# Reading the interface of a shikimate kinase minibinder

The target is bacterial shikimate kinase: MHNQHKNSNHKIIYLIGKPGIGKYTISQELSKFGYVICDNHLINNPILSLLPYDGLSSVPESIWSTIAHIRHVVYNFIEQEAYNSYVLTNVLYEVETDQLIYQAVEQMAEKRKSLYIPVKLSISEKEHVKRIVNPSRKIRYKSINPEDVYIKYKLIEISHPNLLELDVTTRSAKESAETIVRHISCLQ

The starting minibinder: MNVKEYMYRLAQLVLEDNDEESEKTGEEFRKYSKKNYPKSSLGIEPDMTPAELAIFIADQFFD

Nothing here has been measured; every structure and every effect on binding is a prediction.

## 1. S41L+A54V

Is the S41L+A54V variant predicted to strengthen or weaken binding to the target?

Result: Predicted to strengthen it, so it becomes the current lead. In the binder's fourth helix, A54 only grazes target I132, whereas valine packs against target V129. L41 just brushes target Y150. Fuller hydrophobic packing is a plausible reason, though neither change is tested alone.

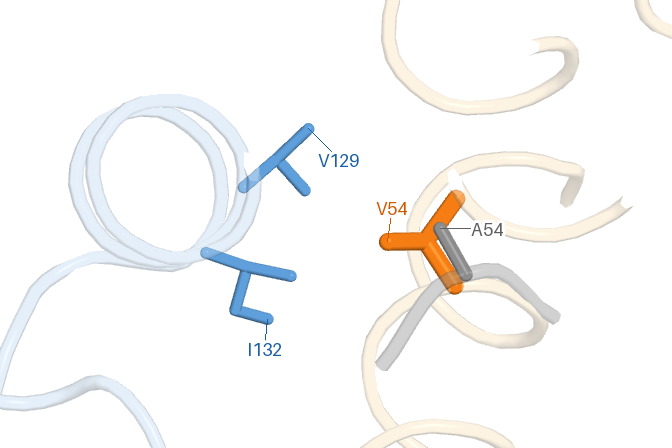
A54V beside target V129 and I132, with the old side chain gray, the new one orange and target residues blue. Dashes in these pictures mark polar contacts in a single prediction; only those that persist from model to model count as bonds in the text.

## 2. S40A

If S40A were made, would you expect a stronger or weaker binder?

Result: Stronger, as modelled, and the change is kept. Serine, in the binder's third helix, hydrogen-bonds to the backbone of target P146 and D148 and rests on Y150. Alanine trades these for a backbone hydrogen bond to target E147, while binder M7 gains target I139. The hydroxyl appears dispensable.

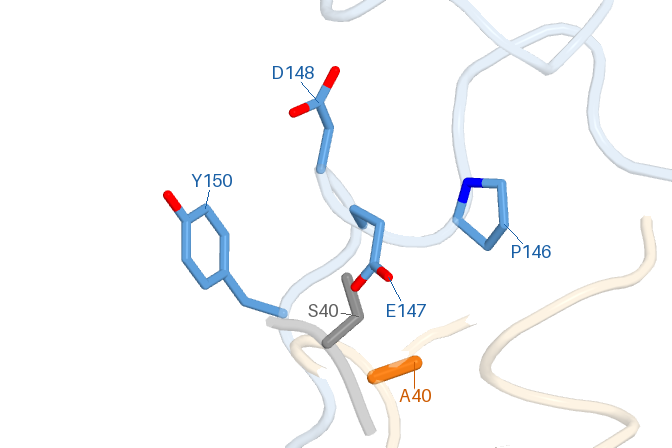
S40A with target P146, E147, D148 and Y150.

## 3. Y8E+Y37A+I55E

What is your verdict on Y8E+Y37A+I55E: a help, a hindrance, or neither?

Result: A large predicted hindrance, so the current lead stays. The binder's tyrosines give up nearly all their packing on target V133, I139, P146 and E147. E55 forms a salt bridge with target K18, but leaves V129 and I132 and sits near negatively charged E125. The binder shifts, probably because polar contacts cannot replace the lost packing.

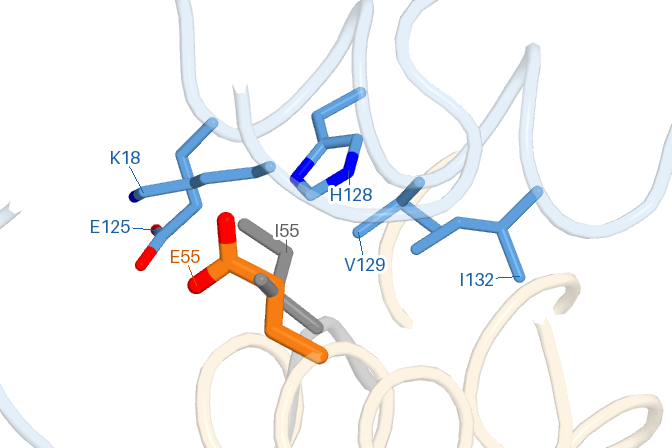
I55E with target K18, E125, H128, V129 and I132.

## 4. A11V+I44V+M48K

Is A11V+I44V+M48K deleterious to predicted binding?

Result: Yes, severely, and it is dropped. In the current lead, A11 of the first helix sits against target V133, while loop residues I44 and M48 lie by target Y153. The variant cannot be placed reliably on the target, so no new contacts explain the loss.

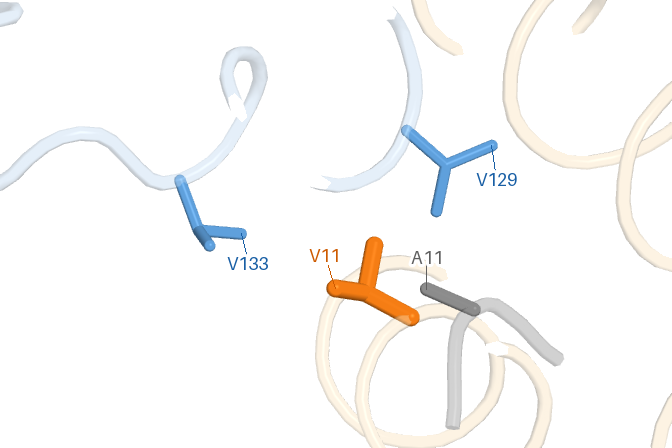
A11V with target V129 and V133.

## 5. K4A+V54M+F61Y

Say we put K4A+V54M+F61Y into the binder. Gain, loss, or no real change?

Result: A large predicted loss. The current lead, which stays, makes backbone hydrogen bonds from K4 to target Y141 and from F61 to target K142, and its V54 meets target V129 and I132. The variant has no dependable bound structure, leaving the cause unresolved.

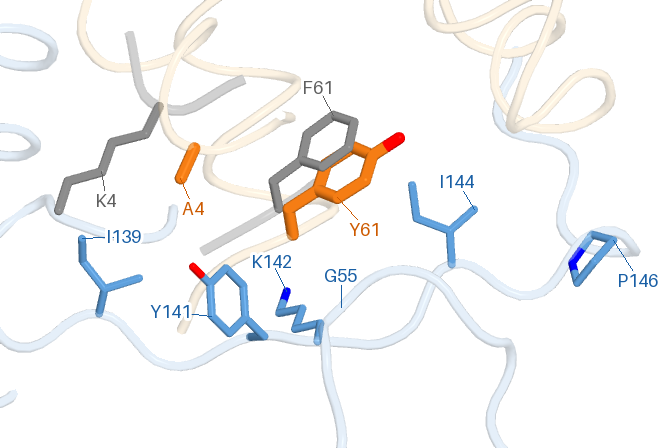
F61Y and K4A with target G55, I139, Y141, K142 and P146.

## 6. L15Y+F62L

Would L15Y+F62L be a stronger or a weaker candidate for binding?

Result: Far weaker, the prediction suggests, and it is set aside. Binder L15 spans target K126, V129 and K130, but tyrosine keeps only K130. In the binder's tail, F62L exchanges target R140 for P19 and I132. Either altered fit could be responsible.

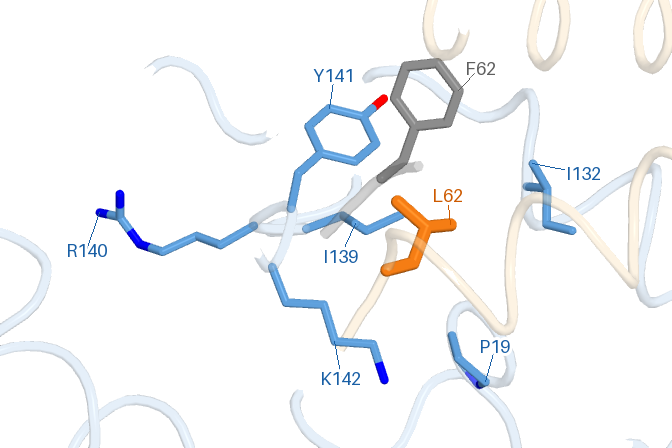
F62L with target P19, I132, I139, R140 and Y141.

## 7. A51P+I55Y+Q60M

Is A51P+I55Y+Q60M predicted to strengthen or weaken binding?

Result: Predicted to weaken it greatly, so none of these fourth-helix changes is kept. Y55 leaves target V129 and I132 for residues including K18, P19 and Y93. M60 lacks glutamine's amide and loses its hydrogen bonds to the target backbone at P146 and V149. P51 still meets target E125.

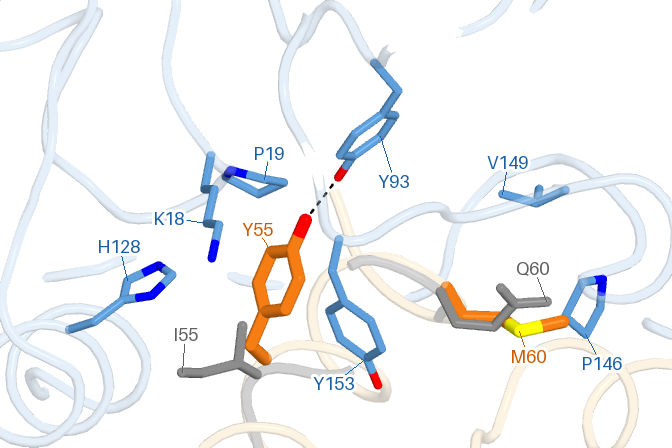
I55Y and Q60M with target K18, P19, Y93, H128, P146 and V149.

## 8. K4R+A11Y+I44L

If K4R+A11Y+I44L were made, would you call the binder stronger or weaker?

Result: Weaker, as computed, and the current lead stands. R4 hydrogen-bonds to the backbone of target I139, Y11 covers target V129 and V133, and L44 makes no lasting contact. However, binder M7 loses target I132 and binder L15 loses target V129, so the new side chains may displace useful neighbours.

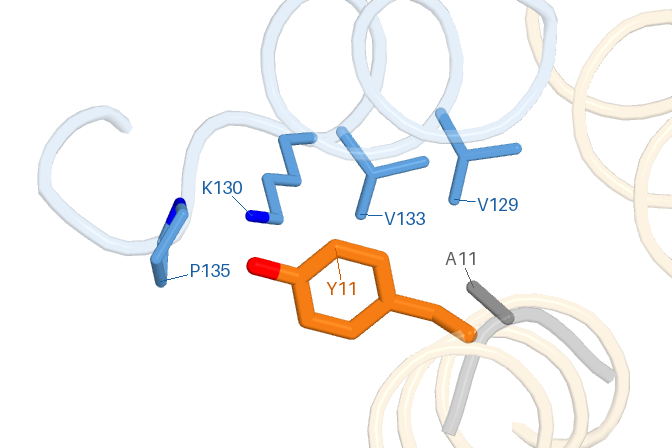
A11Y with target V129, K130, V133 and P135.

## 9. A40K+L41S+D59E

Your verdict on A40K+L41S+D59E: a help, a hindrance, or neither?

Result: A predicted help, making this the current lead. K40 packs along target I144, P146 and Y150. E59 keeps aspartate's hydrogen bonds to target Y93 and K142 and adds a salt bridge to K18, plausibly through its longer reach. Binder position 41 holds no steady contact before or after. The credit cannot be divided from this variant alone.

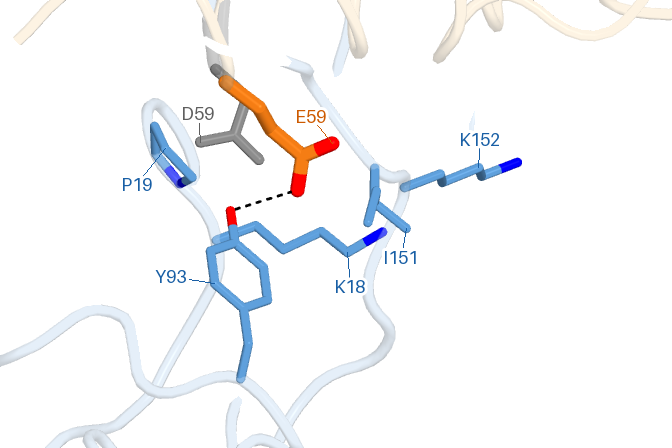
D59E with target K18, P19, Y93 and I151.

## 10. N2S+I55A

Is N2S+I55A deleterious to predicted binding?

Result: Yes, strongly, and it is discarded. Binder position 2 only skims target Y141 either way. I55 nestles against target H128, V129 and I132, a surface that alanine scarcely reaches, and binder E59 and D63 lose their salt bridges. Shortening I55 is the likelier cause.

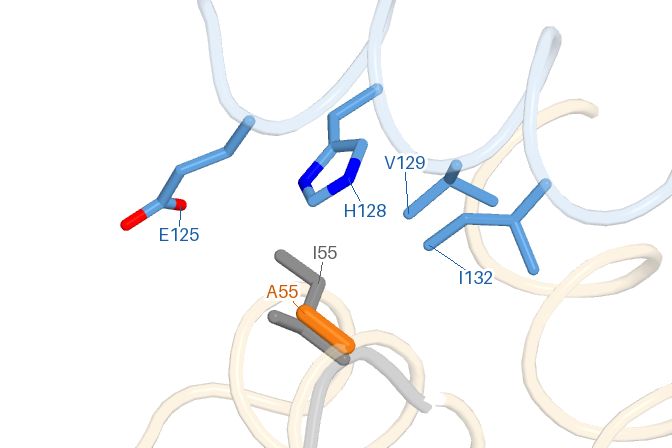
I55A with target E125, H128, V129 and I132.

## 11. K4F+A58L

Say we build in K4F+A58L. Gain, loss, or no real change?

Result: A large computed loss, so neither change stays. F4 still contacts target I139, and L58 target I132, but binder Y8, K40 and L42 each lose packing. The bulkier side chains may push the surrounding surfaces apart.

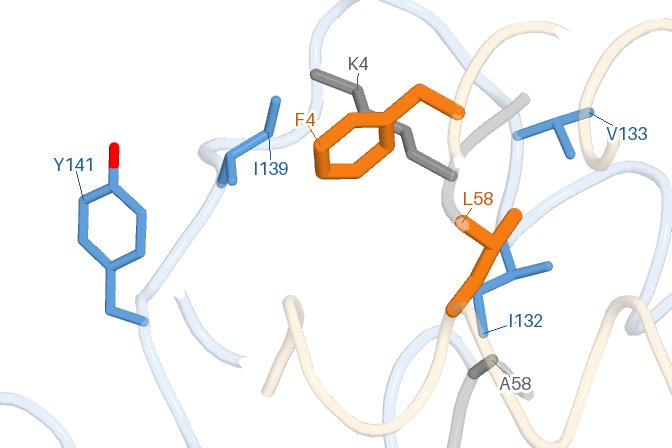
A58L and K4F with target I132, V133, I139 and Y141.

## 12. A51H+Q60W

Would A51H+Q60W be a stronger or a weaker candidate?

Result: Much weaker, as modelled, and the current lead holds. H51 adds a hydrogen bond to target H128, while Q60W swaps target Y150 for I144, N145 and P146. The binder moves, and its M7, Y8 and L15 lose hydrophobic contacts, which may outweigh the additions.

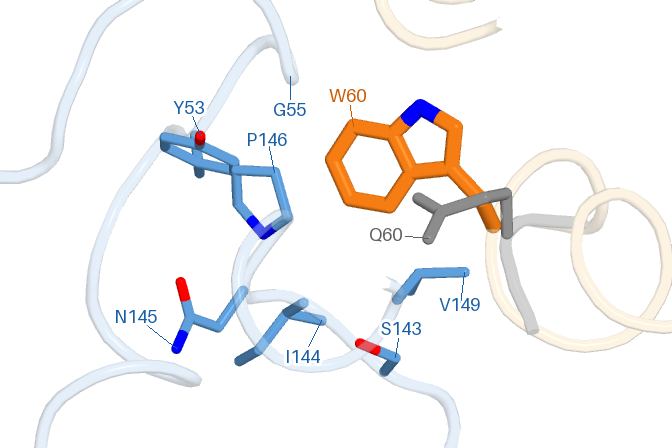
Q60W with target Y53, G55, I144, N145 and P146, the old binder overlaid on the new pose.

## 13. A11L

Is A11L predicted to strengthen or weaken binding?

Result: Predicted to weaken it sharply, so alanine stays. Binder A11 lies against target V133, and leucine alone leaves no trustworthy bound arrangement. A snug site seems likely, but size is not the whole story: the variant containing Y11 still docks, whereas that containing the smaller V11 cannot be placed reliably.

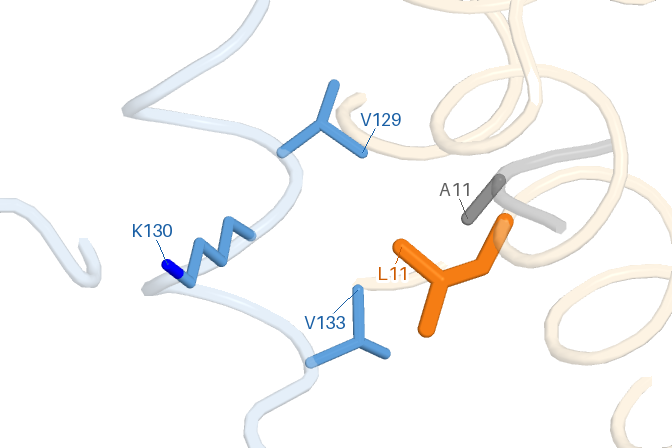
A11L with target V129, K130 and V133.

## 14. K40A+Q60V

If K40A+Q60V were made, would you expect a stronger or weaker binder?

Result: Neither; predicted binding is comparable, and the current lead is retained. Both positions let go of target Y150, but A40 and V60 meet target P146, and A40 regains its backbone hydrogen bond to target E147. Gains and losses appear to balance.

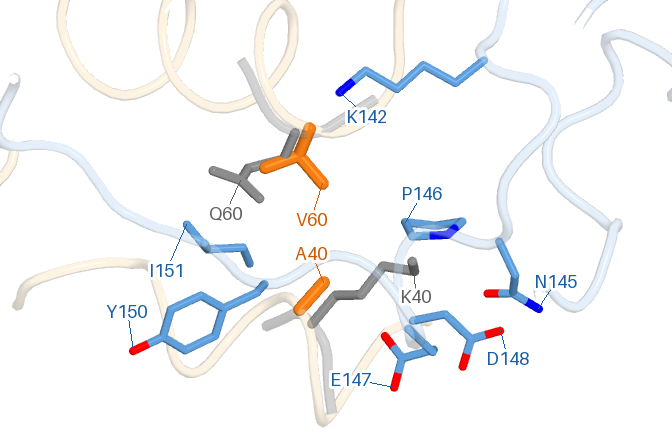
K40A and Q60V with target P146, E147 and Y150.

## 15. E59Y

How would you judge E59Y: a help, a hindrance, or neither?

Result: A predicted hindrance, so glutamate stays. Tyrosine lies against target P19, Y93 and Y150 and keeps the backbone bond to K142. It forfeits the salt bridge to target K18 and the hydrogen bond to Y93, suggesting that a carboxylate suits this site better than a ring.

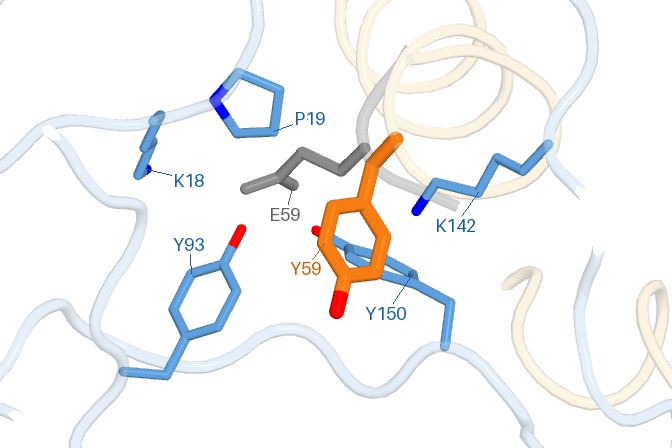
E59Y with target K18, P19, Y93, K142 and Y150.

## What the target wants

The best design is variant 9, which differs from the start by S40K+A54V+D59E and is predicted to bind far better: MNVKEYMYRLAQLVLEDNDEESEKTGEEFRKYSKKNYPKKSLGIEPDMTPAELVIFIAEQFFD

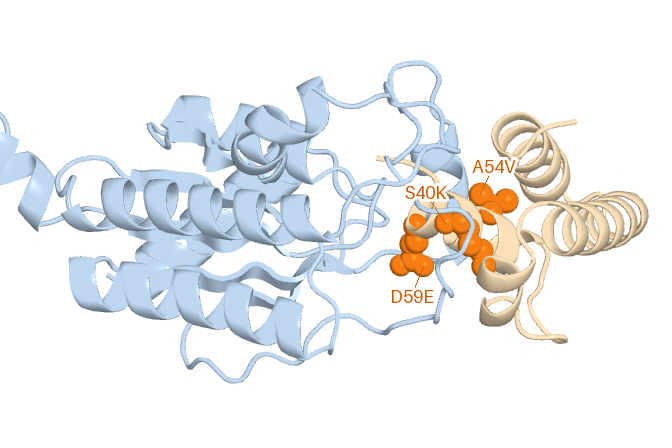
The final complex, with the target pale blue, the binder pale orange and side chains that differ from the start as orange spheres.

The predictions favor hydrophobic cover over target V129, I132 and V133, supplied by binder M7, Y8, L15, V54 and I55, with alanine at 11 and 58. They also favor glutamate at binder 59, facing target K18 and Y93, and a tail in which F61, F62 and D63 hold the target loop from I139 to K142. Binder positions 40 and 60 allow some choice, since lysine with glutamine and alanine with valine fare alike.

Enlarging binder A11 or putting tyrosine at 59 is disfavored. So are the variants that replace I55, enlarge A58 or put tryptophan at 60, although each carries other changes too. In these models, new contacts seldom pay when they cost packing on the target's hydrophobic helix.